Researcher: The target is ribosome hibernation promoting factor from Gammaproteobacteria, possibly a single domain of it: MKISITGRHVDITNALNSYIKTKFQKLKKYSENIINIHTILTVEKERMKAEATLKTKNGNLFAANEENNMYAAIDEIVEKLDRQLKKEKEKITNYRRIDE

The starting binder is a nanobody of 122 residues, numbered sequentially along the chain: QVQLQESGGGSVQAGGSLKLSCAASGRTSSIDFMGWFRQAPGQDREFVATIHRLGYADYADSVKGRFTISRDNAKNTGYLQMNSLKPEDTAVYYCAATSRLLSLRPESFSYWGQGTQVTVSS

Predicted structure:
């Protein structure tokens, strides 16, 4: 699972890089379908935004969240992507059952 | 407000070790990052290390492998273990803290201690 990180008005420190990589390990159970994850962290005044594009075999998934705390923003985009991956897996499973 | 108090500075021969402590008091729940900077005479304040509340750390290249930053969240205290000390490590060491860390420059830190002298003799 390949993760790239871009910072806009914030340095991507080792702490931040390590936190992002650790949190995205929650998605490892879907890793056979995940090609890469591109994360953009943006700071404007008091707003801290995290965005991620997750490229899969079946298309792209996207999540974004704005918080006062960048670590909280990262937590939420991981949770949003986890929910999207779960829904996508359930649709595939249900489709196969109906056809059979 | 947050107040920071350093301790553990002193003199040591090259190759020796020292451990610095930084006790935080006041509204410490607003501190996500604790760190250390140092300043030798005639030089700018230099980043040494920082640690997030969750334990993720950054180090200056000049101290990697020799210095270890840690913190005890229950005691609101940060630590800097300095091993294999060199004369070049001689400086006043400052504890710093902030809730938000945009860069490893001094301007990103909101709170500062008064500093503790570390002297490394050859």
């Amino acid at each position: 699972m390949k993760i790239s990180i871009t910072g806009r008005h914030v340095d991507i420190t080792n702490a931040l890089n390590s936190y992002i990589k650790t949190k995205f390990q929650k998605l490892k159970k879907y890793s056979e379908n995940i090609i890469n994850i591109h994360t953009i962290l943006t700071v404007e005044k008091e707003r801290m935004k995290a965005e991620a594009t997750l490229k899969t075999k079946n298309g792209n998934l996207f999540a974004a969240n704005e918080e006062n705390n960048m670590y909280a923003a990262i937590d939420e985009i991981v949770e949003k992507l986890d929910r999207q991956l779960k829904k996508e897996k359930e649709k595939i499973t249900n489709y196969r059952r109906i056809d059979e | 407000q947050v107040q920071l108090q350093e301790s553990g500075g002193g003199s040591v021969q090259a190759g020796g070790s020292l451990k610095l402590s930084c006790a935080a008091s006041g509204r410490t729940s607003s501190i996500d990052f604790m760190g250390w900077f140092r300043q030798a005479p005639g030089q700018d304040r230099e980043f040494v290390a920082t640690i997030h509340r969750l334990g993720y750390a950054d180090y200056a290249d000049s101290v990697k492998g020799r210095f270890t930053i840690s913190r005890d969240n229950a005691k609101n205290t940060g630590y800097l273990q300095m091993n294999s000390l060199k004369p070049e490590d001689t400086a006043v060491y400052y504890c710093a803290a902030t809730s938000r860390l945009l860069s490893l420059r001094p301007e990103s830190f909101s709170y500062w201690g008064q500093g503790t002298q570390v002297t490394v003799s050859s």

Where does it sit?

Modeller: All structures and binding outcomes here are predictions from modelled complexes, not measurements. The site spans the target's helical residues N14, A15, S18, Y19, T22, M70 and Y71, strand residues V43 and M48, and loop residues H9, V10, D11, T13, N68 and N69. The nanobody's CDR1 meets N69 and Y71, CDR2 lies along T13 to Y19 and also touches Y71, and CDR3 reaches D11, T13 and the region from V43 to M48.

Researcher: Each step modifies the working design, the best so far, and is compared with it. What about Y to F at position 56 with L to Y at position 104?

Modeller: The pair ranks far lower. Y56 in CDR2 originally lies against the target's A15, S18 and Y19, and L104 in CDR3 against T13. One loses a hydroxyl and the other gains a ring, but the variant has no reliable placement, so its contacts are unknown.

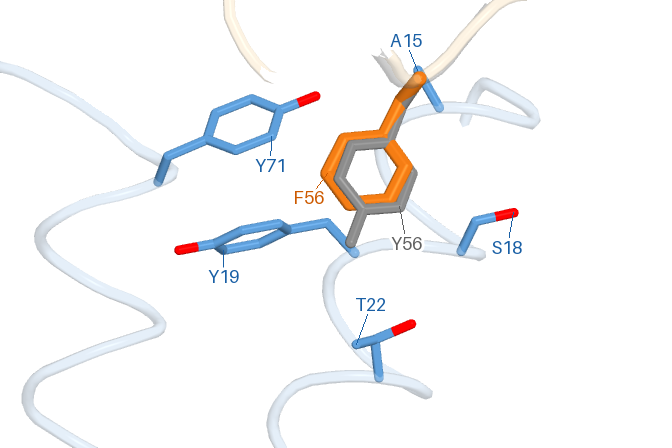
Y to F at position 56, overlaid on the earlier pose near target A15, S18 and Y19, with the old side chain gray, the new one orange and target residues blue. Only one of the repeated predictions is pictured each time, with dashes for its possible hydrogen bonds; only those that persist from model to model count as bonds in the text.

Researcher: L to H at position 101 and L to M at position 102?

Modeller: The modelled interface deteriorates sharply, leaving no dependable pose. In CDR3, L101 only grazes the target's V10, while L102 touches V43 and shares a backbone-to-backbone hydrogen bond with D11. Added polarity at 101 or flexibility at 102 could be responsible.

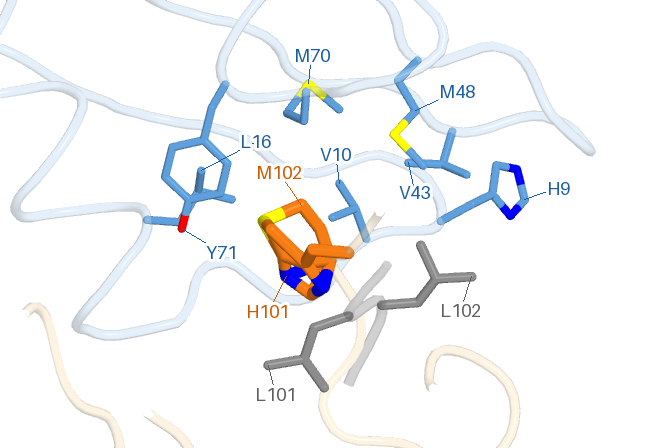
L to H at position 101 and L to M at position 102, near target V10, V43 and Y71.

Researcher: S to D at position 103?

Modeller: That is predicted to diminish binding greatly. S103 in CDR3 just brushes the target's D11, so aspartate may bring like charges together. Without a trustworthy pose, that remains an inference.

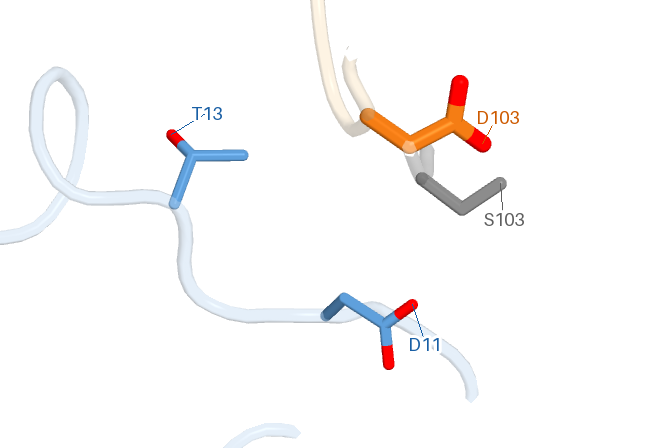
S to D at position 103, with target D11 and T13.

Researcher: H to W at position 52 plus L to K at position 102?

Modeller: This underperforms badly in silico and finds no clear placement. Tryptophan could crowd the spot where H52 in CDR2 meets the target's Y71, and lysine puts a charge where L102 meets hydrophobic V43.

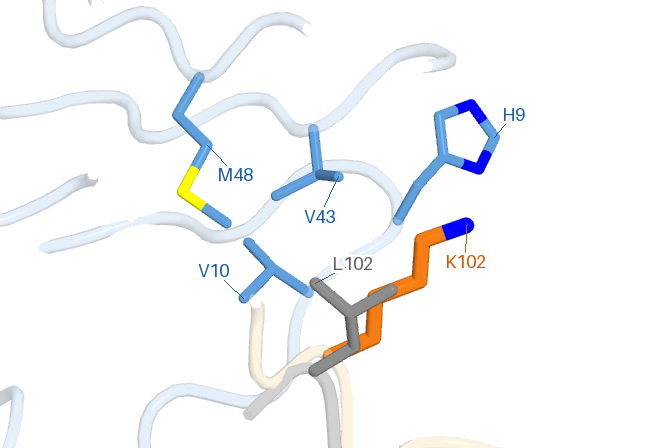
L to K at position 102, near target V10, V43 and M48.

Researcher: Y to W at position 56, alongside L to V at position 101?

Modeller: By the model, it is much less likely to bind, and its position is uncertain. The ring against the target's A15, S18 and Y19 grows while the side chain near V10 shrinks. Their effects can't be separated.

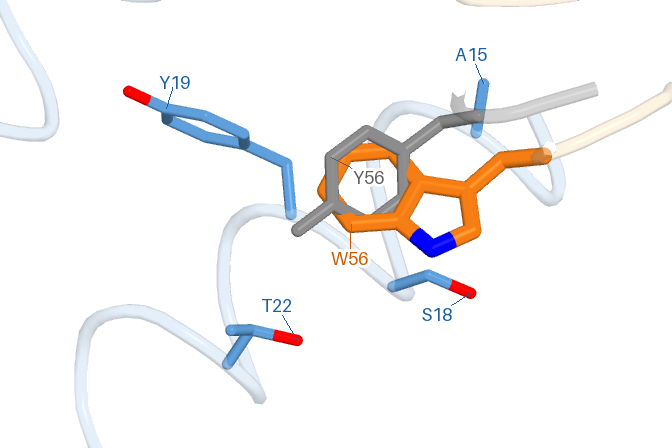
Y to W at position 56, with target A15, S18, Y19 and T22.

Researcher: H to F at position 52 and L to F at position 101?

Modeller: Together they rank far lower, with no credible complex. Phenylalanine removes histidine's polar nitrogens beside the target's Y71 and adds bulk near V10. Either might disturb the fit.

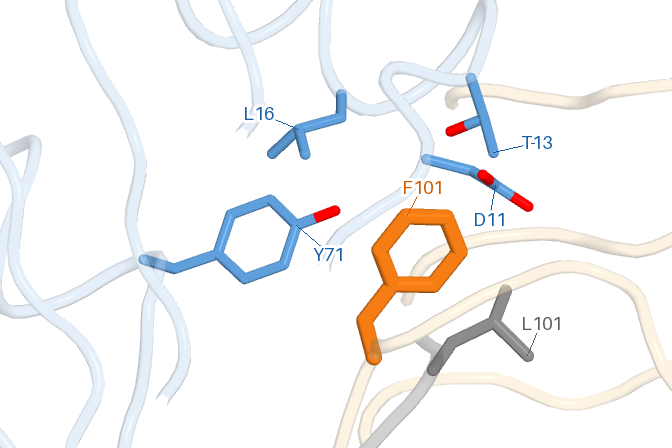
L to F at position 101, near target D11, T13 and Y71.

Researcher: F to H at position 33 with R to N at position 100?

Modeller: The modelled interface improves, and this becomes the working design. H33 in CDR1 rests against the target's Y71, as F33 does. In CDR3, N100 keeps arginine's contact with M48, gives up its salt bridge to E46 and hydrogen bond to the K45 backbone, and bonds to the N68 backbone instead. A short, neutral amide may suit that spot, though either substitution could supply the gain.

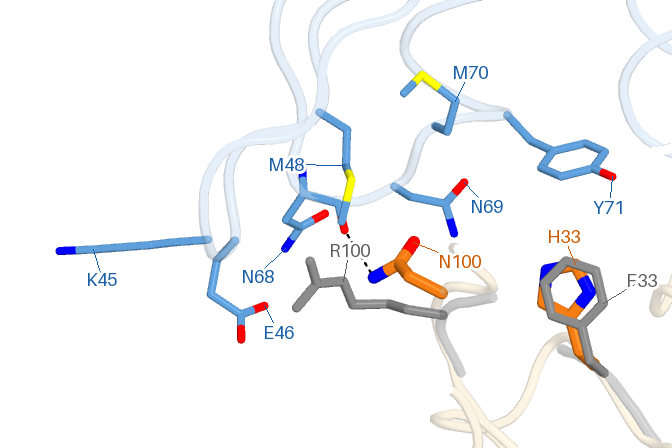
F to H at position 33 and R to N at position 100, near target E46, M48, N68 and Y71.

Researcher: N to D at position 100 and L to I at position 104?

Modeller: Predicted binding diminishes steeply, and no pose is convincing. Aspartate's side chain can't donate a hydrogen bond as asparagine's presumably does to the target's N68 backbone. Isoleucine also changes the shape presented to T13, so the cause is unresolved.

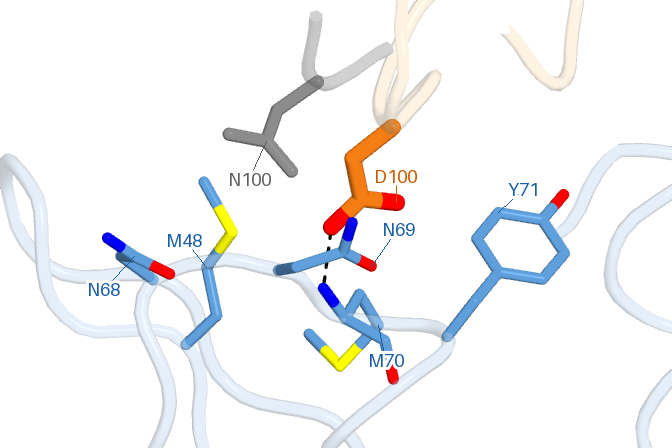
N to D at position 100, near target M48, N68 and N69.

Researcher: Y to N at position 56 with D to E at position 58?

Modeller: That variant is far less likely to bind, by the model, and can't be placed reliably. In the working design, D58 of CDR2 touches the target's T13 and N14, hydrogen bonding to T13 and to the backbone of N14 and A15. Aspartate suits the exposed backbone amides at a helix's start, and glutamate may overreach them. Asparagine at 56 also removes the ring covering that helix.

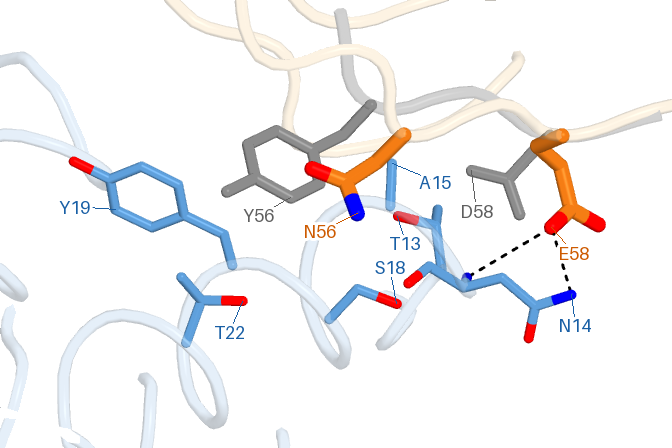
Y to N at position 56 and D to E at position 58, near target N14, A15 and Y19.

Researcher: A to F at position 57?

Modeller: It outperforms the working design in silico and replaces it. This CDR2 residue hydrogen bonds through its own backbone to the target's N14 both before and after, while neighbouring D58 loses its hydrogen bond to T13. The contacts don't explain the gain.

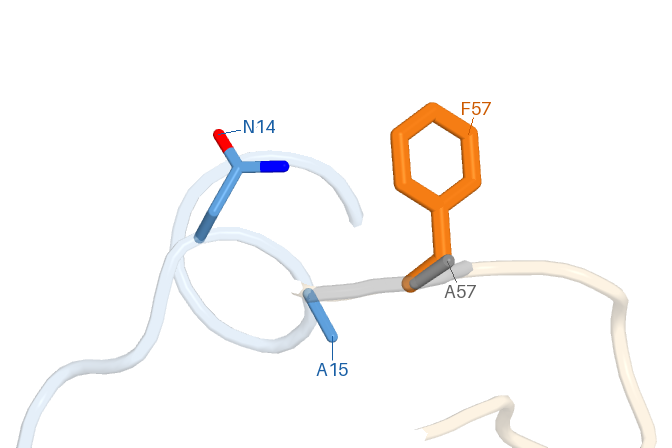
A to F at position 57, with target N14 and A15.

Researcher: N to Y at position 100?

Modeller: Tyrosine ranks lower. It still touches the target's M48, but the hydrogen bond to the N68 backbone disappears, which suggests that bond is useful.

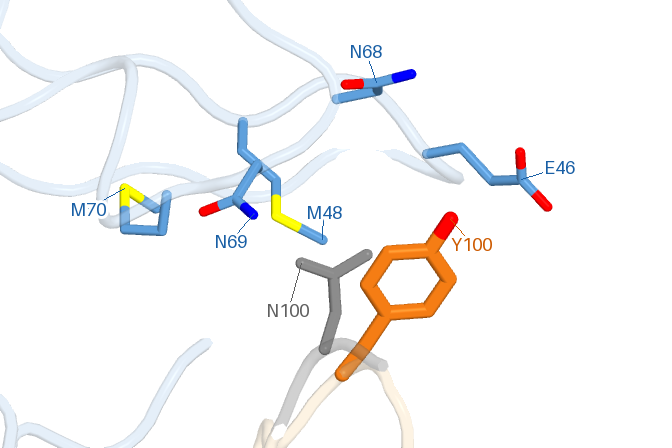
N to Y at position 100, near target E46, M48 and N68.

Researcher: D to N at position 58 and L to R at position 104?

Modeller: The modelled interface deteriorates severely, with no secure pose. The pair removes the negative charge beside the target's N14 and A15 backbone and puts a long, positive side chain by T13. Either could be costly.

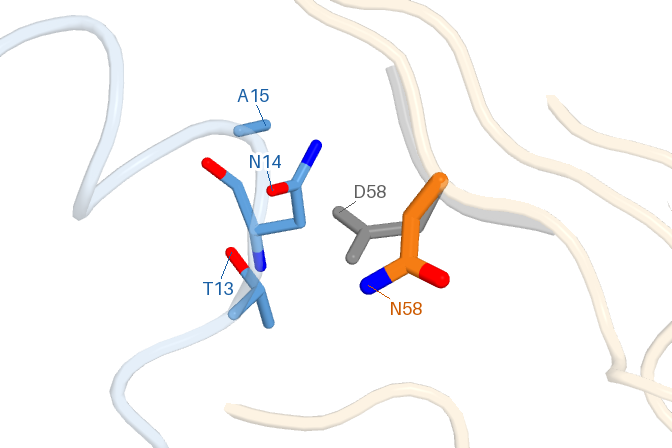
D to N at position 58, overlaid on the earlier pose with target T13, N14 and A15.

Researcher: L to Y at position 101?

Modeller: This is predicted to diminish binding markedly, and the placement becomes unreliable. Leucine's faint contact with the target's V10 doesn't explain that. Since variants carrying histidine, valine or phenylalanine here also fare poorly, leucine may help shape CDR3, though only tyrosine appears alone.

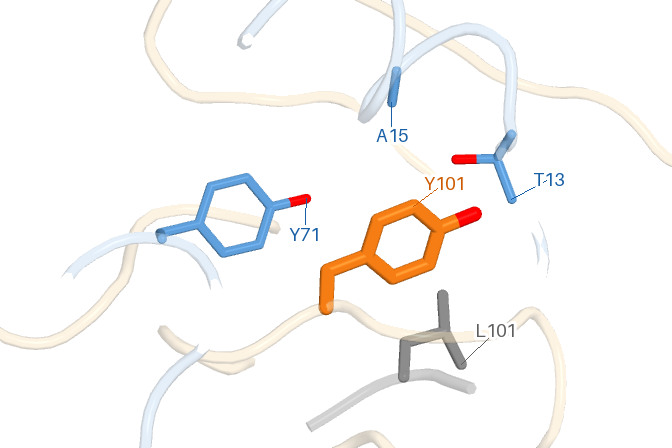
L to Y at position 101, near target T13, A15 and Y71.

Researcher: H to Y at position 52 plus Y to L at position 56?

Modeller: The combination underperforms heavily in silico, without a settled pose. It enlarges the ring beside the target's Y71 and removes the flat aromatic surface against A15, S18 and Y19.

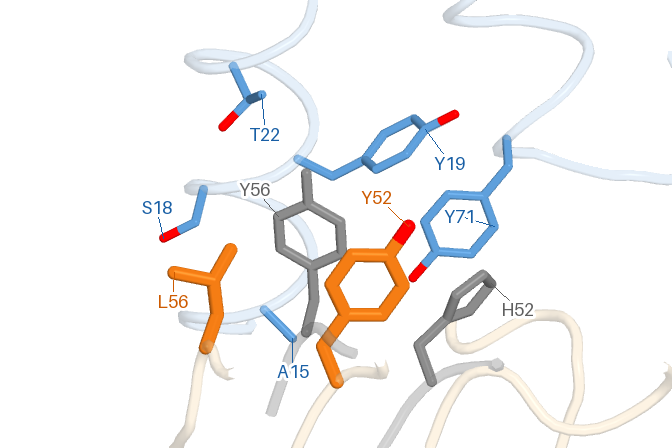
H to Y at position 52 and Y to L at position 56, near target A15, Y19 and Y71.

Researcher: Y to F at position 56 by itself?

Modeller: By the model, it is less likely to bind. F56 keeps the target's A15, S18 and Y19 and adds T22. Elsewhere, the binder's N100 gains a hydrogen bond to N69 and its L102 reaches V10. Those additions don't explain a decline, although the missing hydroxyl might. The drop is milder than in the first step, hinting that tyrosine at 104 contributes there, but the working design has since changed.

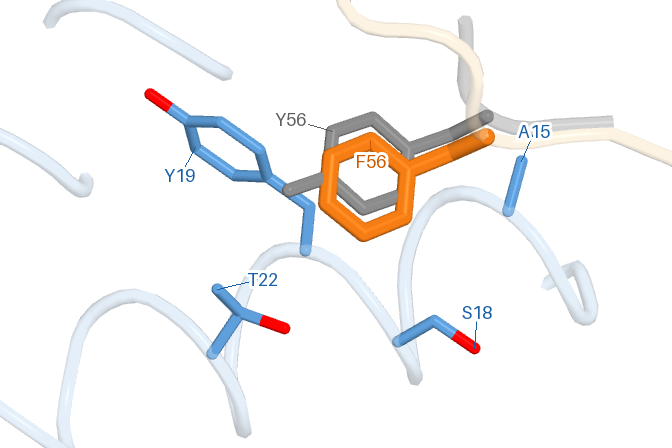
Y to F at position 56, with target A15, S18, Y19 and T22.

Researcher: And H to Y at position 52 alone?

Modeller: It ranks lower. Both rings contact the target's Y71, so the contacts give no reason. Histidine's smaller, polar ring may fit better, consistent with the paired tryptophan and phenylalanine variants.

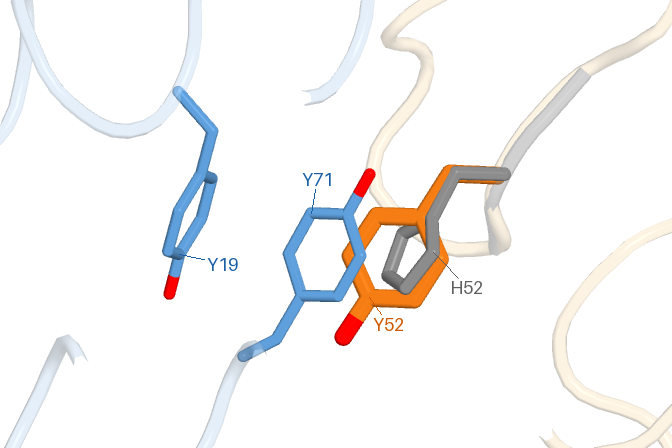
H to Y at position 52, with target Y19 and Y71.

Researcher: F to M at position 57 with D to N at position 58?

Modeller: Predicted binding diminishes drastically, leaving no usable pose. Methionine could in principle keep the backbone bond to the target's N14. Asparagine again removes the charge at the start of the helix, making it a suspect, though it never appears alone.

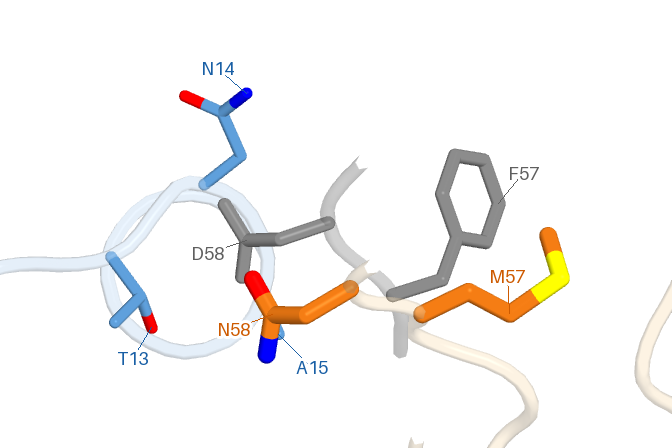
F to M at position 57 and D to N at position 58, with target T13, N14 and A15.

Researcher: D to E at position 32 and L to F at position 104?

Modeller: These rank much lower, and the model can't position the variant with confidence. Glutamate lengthens the CDR1 side chain that hydrogen bonds to the target's N69, while phenylalanine adds bulk against T13. Either may spoil the spacing.

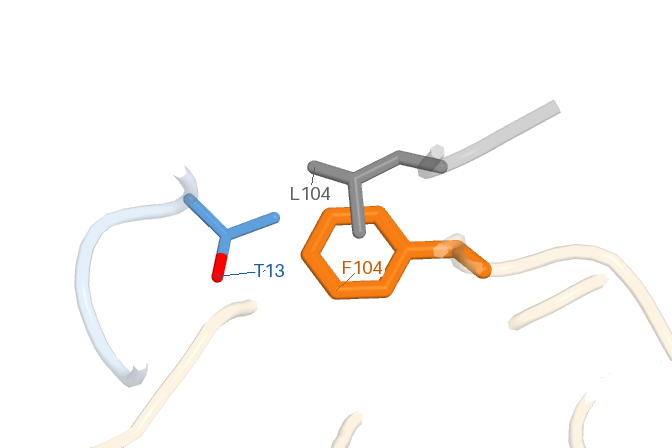
L to F at position 104, with target T13.

Researcher: Which design is best overall?

Modeller: The one carrying F to H at position 33, A to F at position 57 and R to N at position 100. It ranks far higher than the start, with a confidently predicted interface.

Its sequence is: QVQLQESGGGSVQAGGSLKLSCAASGRTSSIDHMGWFRQAPGQDREFVATIHRLGYFDYADSVKGRFTISRDNAKNTGYLQMNSLKPEDTAVYYCAATSNLLSLRPESFSYWGQGTQVTVSS

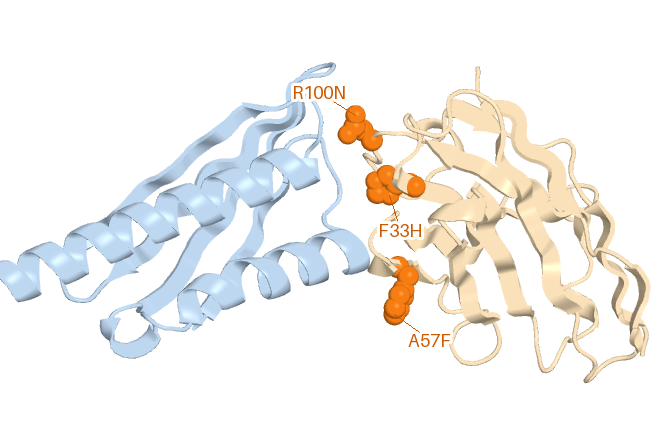
The final complex, with the target pale blue, the binder pale orange and side chains that differ from the start as orange spheres.

Researcher: What does this target want from a binder?

Modeller: Along the target's helix from N14 to Y19, the predictions favor a hydrophobic L54 against Y19, tyrosine at 56, and a short, acidic D58 by the N14 and A15 backbone. They prefer phenylalanine to alanine at 57, for unclear reasons. Around the target's Y71 they favor compact rings, H33 and H52, with D32 bonding to N69.

In CDR3, they favor a small amide at 100 that reaches both the target's M48 and the N68 backbone. The binder's L102 supplies a backbone bond to D11 and hydrophobic contact with V43, S103 sits against D11, and L104 covers T13.

Single substitutions argue against tyrosine at 52, 100 or 101, phenylalanine at 56, and aspartate at 103, even though 101 hardly contacts the target. Changes at 32, 58, 102 and 104 also look risky, but that evidence comes only from pairs.